Mutating a nanobody against a MoaD/ThiS family protein

The nanobody in this study covers a mixed surface on a MoaD/ThiS family protein from Rhodospirillales. A strand and the loop after it present a largely hydrophobic patch, rich in leucine. Alongside lie a histidine in a helix and loop segments carrying threonines and acidic side chains. All structures here are computed models of the two proteins together, and all binding outcomes are predictions drawn from them.

Target sequence: MASATVKLYASLSDYLPPGTKANAVKVLLPSDEATVEAILAQFNVPMEQCHLVLLNGLFIAPSHRADCTVADGDTVAAWPPVAGG

Starting nanobody sequence: QVQLQESGGGLVQPGGSLRLSCAASGFTVSDNSMGWFRQAPGKEREFVAASFASIGWTNYADSVKGRFTISTDNAKNTVYLQMNSLNSGDTAVYYCAAAVLDTSGRGPPRYRMYWGQGTQVTVSS

Modelled complex:
């Protein structure tokens, strides 16, 4: 079964399971067409709270998140907006 | 067809410099997220540097910040990694990677990660 790592930083870490270490959780990929947006949605993270999203360290624009696939061994990382914009 | 071909690796002394190249075809490097990764023997692949040139975004791993620079040459459709002040911890196979829209399959197009074959960098005294 394929899996990816999800890292949620700053206030987004509140969406991680209690006791999560290093802000990171492994998740099972539901299919080979799982997307960045779908993976983040598993944690109930509102998309408007995801300011910066990286796939393996690469920037993924907000408009591409629903169309960007996540493969076995990938890491999806997300950060929230900074106050004031 | 998306292809990434790394070159420029080799043997270098500590403190030396190398410039890696990643020639891309099937997409425009400035309009896609590009990155460099490395994998030393017995270790997991680690992030080195990334860029999205059309929006002016770059990111570096803490271990290379200030020593490595990612850049692009749009005329050659090529991404570079300038590596300065090399040390033995930089010895690894370096991979170029890109997130590119794949239109070749059935179903909706998807952005996918594509990887080159890698180029060896060895830093030895």
């Amino acid at each position: 079964m394929a899996s990816a790592t999800v890292k949620l930083y700053a206030s987004l870490s509140d969406y991680l399971p209690p006791g999560t270490k290093a802000n990171a959780v492994k998740v099972l990929l539901p299919s080979d067409e799982a997307t960045v947006e779908a993976i983040l949605a598993q944690f109930n993270v509102p998309m408007e709270q995801c300011h910066l999203v990286l796939l393996n360290g690469l920037f993924i624009a907000p408009s591409h998140r629903a169309d960007c696939t996540v493969a076995d061994g990938d890491t999806v990382a997300a950060w929230p907006p900074v106050a004031g914009g | 067809q998306v292809q990434l071909q790394e070159s420029g690796g080799g043997l270098v002394q500590p403190g030396g410099s190398l410039r890696l190249s990643c020639a891309a075809s099937g997409f425009t490097v400035s309009d896609n997220s590009m990155g460099w990764f490395r994998q030393a023997p017995g270790k997991e692949r680690e992030f080195v540097a990334a860029s999205f040139a059309s929006i002016g975004w770059t990111n570096y791993a803490d271990s290379v910040k200030g020593r490595f620079t990612i850049s692009t040459d749009n005329a050659k459709n090529t991404v570079y990694l300038q590596m300065n002040s090399l040390n033995s911890g930089d010895t690894a196979v370096y991979y170029c990677a890109a997130a590119v829209l794949d239109t070749s399959g059935r179903g909706p197009p998807r952005y996918r990660m594509y990887w080159g074959q890698g180029t060896q960098v060895t830093v030895s005294s």

Residues are numbered sequentially along each chain, without an antibody numbering scheme. The nanobody's first two binding loops, CDR1 and CDR2, join part of its framework in covering the target's L54 and N56 through F59. CDR3 also touches that patch and reaches the target's E33, H64 and D67 through T69. Each trial mutates the reference, meaning the best design so far, which is initially the starting nanobody.

Trial 1 is F52H/R110S. The binder's F52, in CDR2, rests against target F59, while its R110, in CDR3, forms salt bridges with target E33 and D67 and touches T35 and T69. Predicted affinity is far lower, and the variant cannot be placed reliably on the target. Losing the charge pairs is a plausible cause, but the two mutations cannot be separated here.

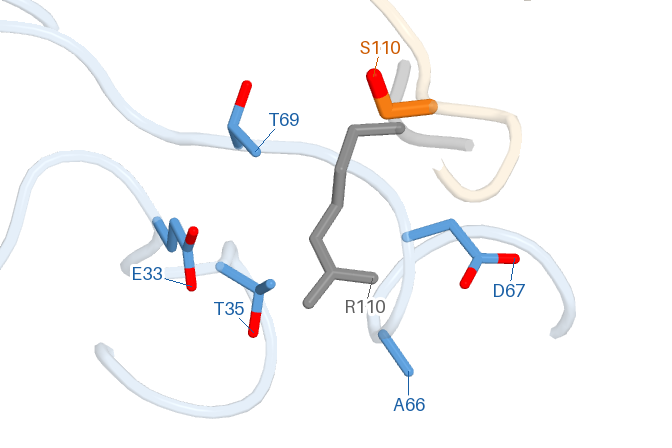
R110S near target E33, D67 and T69, with the old side chain gray, the new one orange and target residues blue. Dashes in these pictures mark polar contacts in a single prediction; only those that persist from model to model count as bonds in the text.

Trial 2, R110E, reverses the charge of the arginine that bridges target E33 and D67. The design is far inferior by the score. No dependable binding arrangement emerges, probably because a carboxylate between two acidic groups replaces attraction with repulsion.

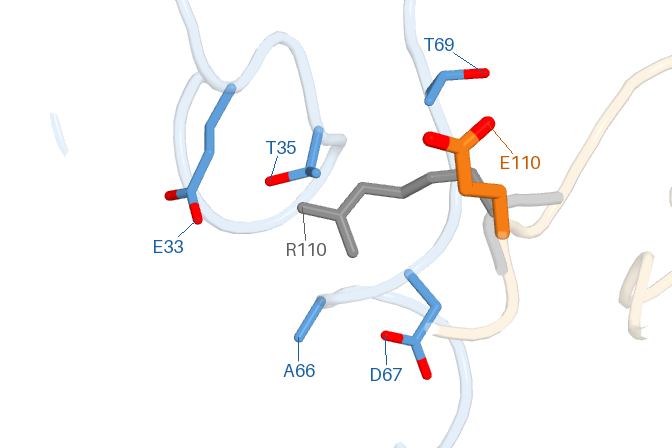
R110E beside target E33, T35, D67 and T69.

Trial 3 makes G35Y in CDR1, where the glycine only grazes target L58. Predicted affinity falls steeply, and the model finds no convincing complex. Glycine has no side chain, so its light contact need not imply spare room, and a tyrosine ring may simply not fit.

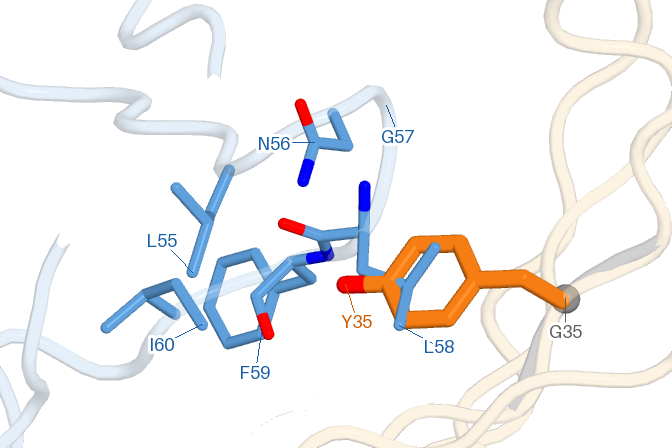
G35Y laid onto the reference pose, with target L55 through I60.

Trial 4 pairs two CDR3 mutations, P109S/R112S. The proline brushes target D67, and the arginine makes another salt bridge to target E33. This variant is much inferior by the score, with no trustworthy placement. A more flexible loop, a missing charge or both could be responsible.

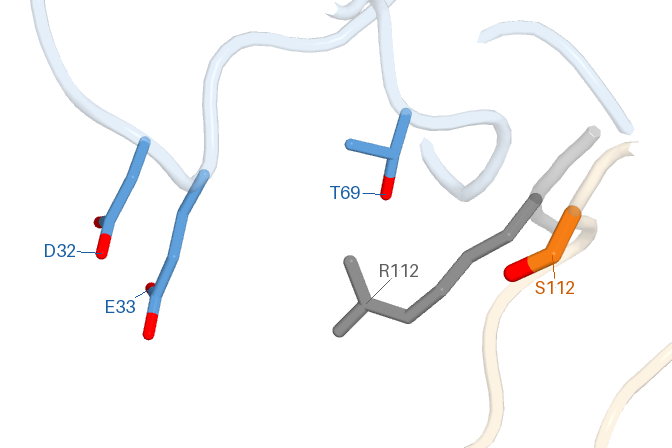
R112S with target D32, E33 and T69.

Trial 5, F52G, removes the side chain that lies against target F59. The result is a much lower predicted affinity and an uncertain binding mode. The loss could reflect an empty space beside target F59, or the extra backbone freedom that glycine gives CDR2.

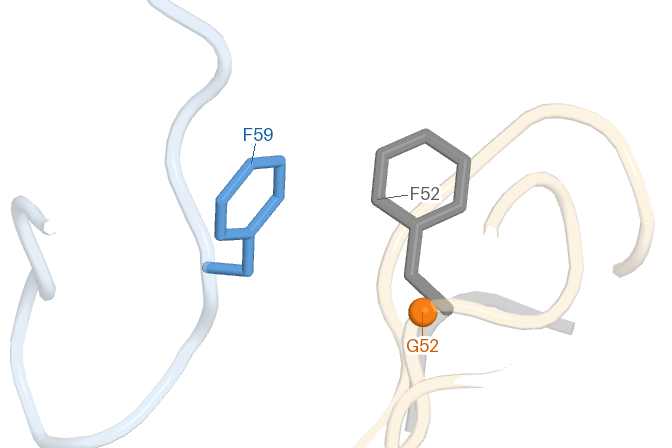
F52G laid onto the reference pose, next to target F59.

Trial 6 makes Y111W in CDR3. The tyrosine hydrogen-bonds to target H64 and lies against H64, D67 and C68, while its backbone pairs with that of target D67 and T69. Predicted affinity is higher, and Y111W is carried forward in the new reference. Tryptophan keeps the packing and backbone pairing but gives up the bond to H64 and an additional one to T69. Elsewhere, binder N59 gains a hydrogen bond to the backbone of target G57. The broader ring probably covers this site well enough to outweigh the lost bonds.

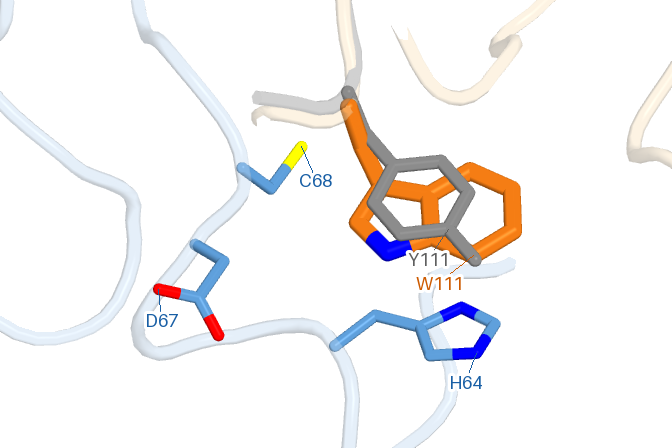
Y111W among target H64, D67 and C68.

Trial 7, W111K, puts a flexible, charged chain in place of the ring lying on target H64, D67 and C68. By the score, it is inferior to the reference. Lysine preserves the backbone pairing and still touches H64 and C68, but packing against D67 disappears, as does binder N59's hydrogen bond. No salt bridge to target D67 forms, suggesting that this site rewards a broad ring more than a positive charge.

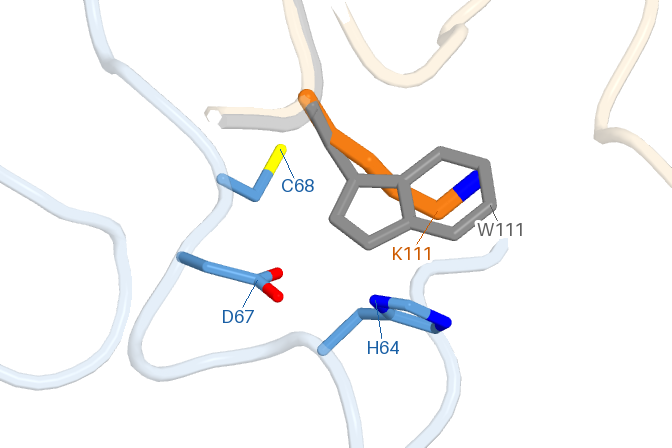
W111K among target H64, D67 and C68.

Trial 8 is F52D, exchanging the ring that contacts target F59 for a short acidic side chain. Predicted affinity is about the same, so the reference stands. Aspartate still meets target F59, although binder N59 loses its hydrogen bond. Taken with the glycine result, this suggests that position 52 benefits from a side chain but does not require an aromatic one.

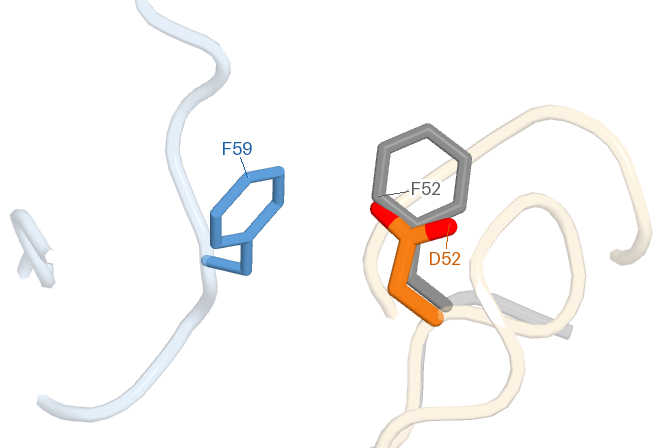
F52D beside target F59.

Trial 9, R112Q, substitutes a neutral polar residue for an arginine paired with target E33. The variant is far inferior by the score and has no well-defined position on the target. Glutamine can hydrogen-bond but cannot form a salt bridge, so the charge likely matters. Its removal could also account for trial 4.

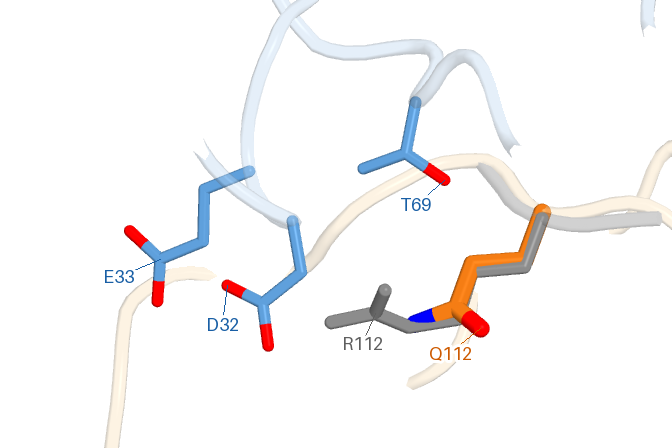
R112Q with target D32, E33 and T69.

Trial 10 tests F52S/W111Y, shrinking the residue against target F59 and restoring tyrosine where tryptophan covers target H64, D67 and C68. Predicted affinity is lower, and the modeled complex is too uncertain to assign contacts. Undoing the gain from trial 6 probably contributes, while the serine's share is unknown.

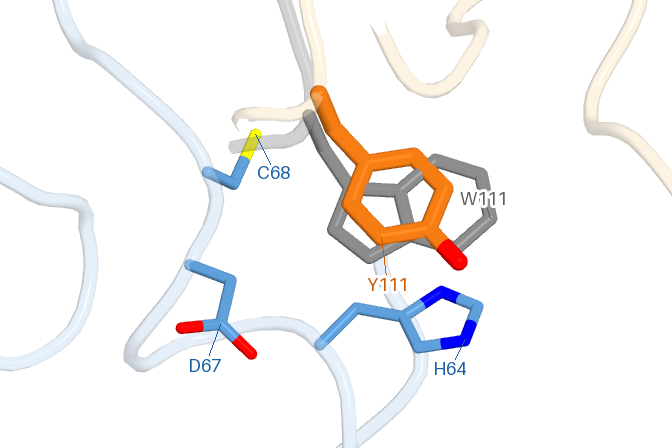
W111Y with target H64, D67 and C68.

Trial 11 turns to CDR1 with S33G. The serine sits against target L58 and hydrogen-bonds to the backbone of target F59. A large drop in predicted affinity follows, with no reliable docking arrangement. Glycine lacks the hydroxyl and offers less surface, so the mutation may remove a small but precise anchor.

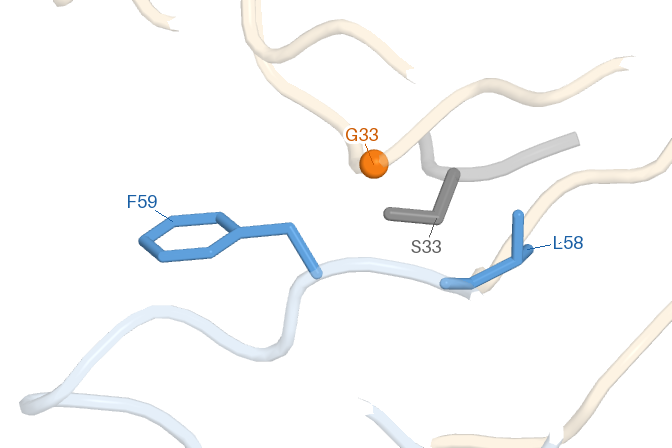
S33G next to target L58 and F59.

Trial 12 is F52D/R106P. The phenylalanine contacts target F59, whereas the arginine, in CDR3, has no consistent partner on the target. The design is roughly level with the reference by the score, and neither mutation is kept. As in trial 8, aspartate touches target F59 and binder N59's hydrogen bond is lost. Proline makes no lasting contact either, so position 106 appears to tolerate it.

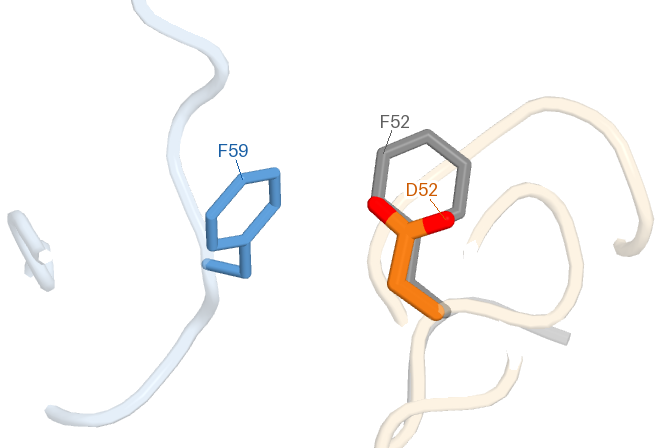
F52D and target F59.

Trial 13, S33D, places a carboxylate where serine meets target L58 and the backbone of F59. Predicted affinity is far lower, and no credible complex results. Unlike serine, a charged aspartate cannot donate a side-chain hydrogen bond, and burying it beside a leucine is likely to be costly.

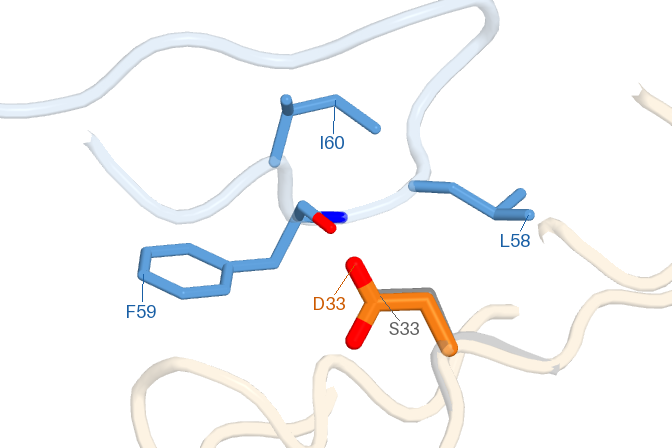
S33D laid onto the reference pose, with target L58, F59 and I60.

Trial 14 makes A53E/W111Y. The alanine, in CDR2, has no persistent target contact, and the tryptophan lies on target H64, D67 and C68. The pair is inferior by the score. Glutamate finds no steady partner, while tyrosine recovers its hydrogen bond to target H64. Binder N59's hydrogen bond and the salt bridge from binder R112 to target E33 both vanish. This fits a preference for tryptophan, though the added negative charge may also play a part.

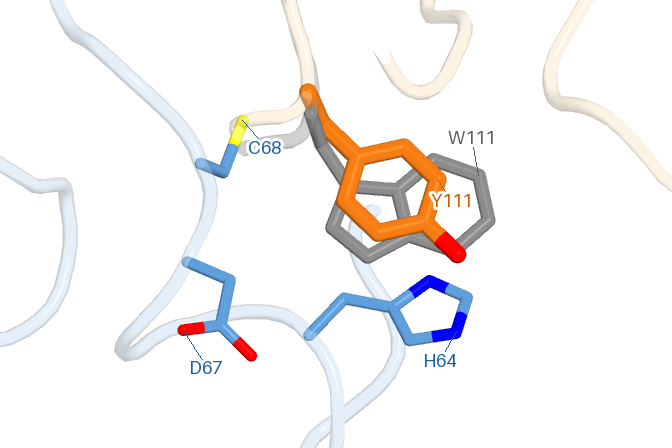
W111Y beside target H64, D67 and C68.

Trial 15 is M113R, at a CDR3 methionine nestled against target L55 and L58. Predicted affinity drops sharply, leaving the binder without a clear placement. Both side chains are long and flexible, so the likely difficulty is bringing arginine's bulky charged tip against two leucines.

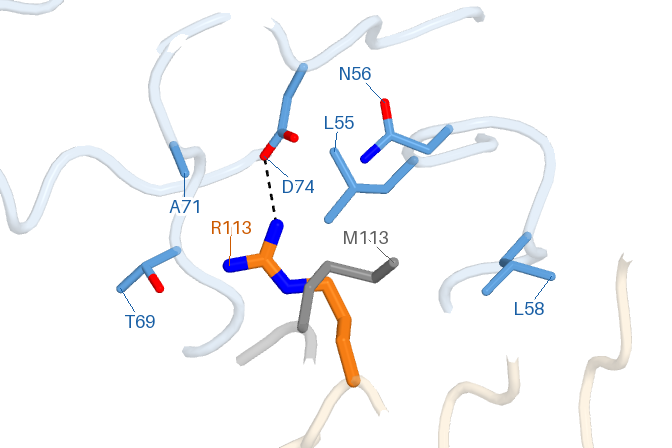
M113R with target L55, N56, L58 and nearby residues.

Trial 16 tests F52D/A99V. The phenylalanine rests on target F59, and the alanine, in CDR3, only just reaches target L58 and I60. The design is far superior by the score and becomes the reference, with both mutations retained. Valine now packs against L58 and I60, aspartate maintains the contact with F59, and binder M113 extends to target N56. Because F52D alone changes little, A99V probably supplies the gain, its two extra methyl groups filling a hydrophobic gap. Valine is not tested alone, so cooperation between the two remains possible.

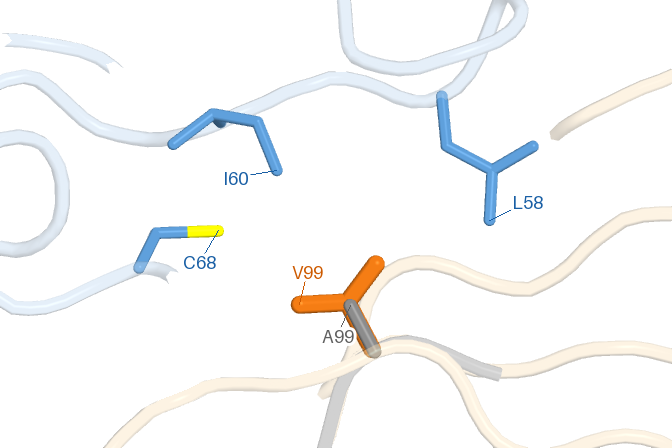
A99V with target L58, I60 and C68.

Trial 17, S33L/A50G, enlarges one neighbor of target L58 and shrinks another. Both the CDR1 serine and the CDR2 alanine touch that leucine, and the serine also bonds to the backbone of target F59. Predicted affinity is much lower. The new leucine contacts L58 without the hydrogen bond, and glycine hardly reaches it. Binder V99 loses target L58 and I60, and binder W57 loses target L54. New contacts from binder F47 to target L58, and from binder R110 to target T35 and D67, do not compensate. The pair seems to shift how the nanobody sits, though neither mutation can be singled out.

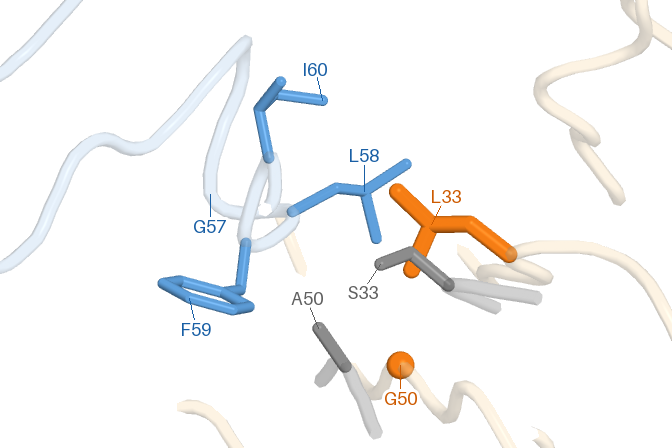
S33L/A50G with target G57, L58, F59 and I60.

The best design overall comes from trial 16 and carries F52D/A99V/Y111W. Its predicted affinity is far higher than that of the starting nanobody, and its interface is modeled with moderate confidence.

Final nanobody sequence: QVQLQESGGGLVQPGGSLRLSCAASGFTVSDNSMGWFRQAPGKEREFVAASDASIGWTNYADSVKGRFTISTDNAKNTVYLQMNSLNSGDTAVYYCAAVVLDTSGRGPPRWRMYWGQGTQVTVSS

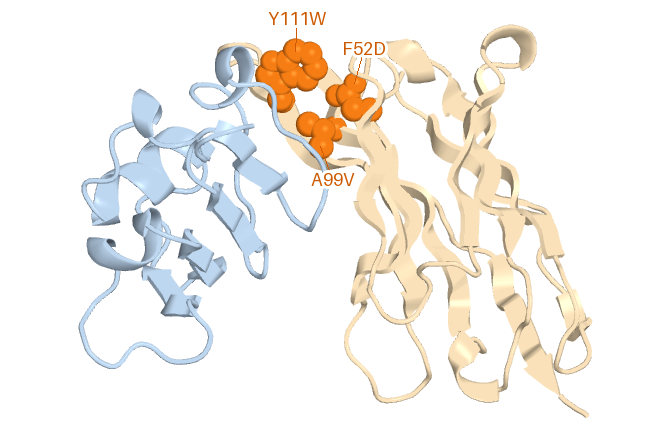
The whole final complex, with the target pale blue, the binder pale orange and side chains that differ from the start as orange spheres.

The predictions favor a binder that fits closely around target L58 with uncharged side chains. That means valine at binder position 99, a nonpolar residue such as methionine at 113, and serine at 33 to bond with the target backbone, while position 35 stays small. Binder F37, F47, A50, I55 and W57 complete the cover over this patch, though none is tested individually. Position 52 accepts either phenylalanine or aspartate against target F59.

On the polar side, the predictions favor arginines at binder positions 110 and 112, near the acidic E33 and D67 of the target, although R112's salt bridge is not among the final model's contacts. Between them, tryptophan at 111 offers a broad ring to target H64 and C68 while its backbone pairs with the target's. The changes to avoid in the binder are removing or reversing those positive charges, introducing charge at 33, 111 or 113, putting a bulky ring at 35, and cutting 33 or 52 back to glycine.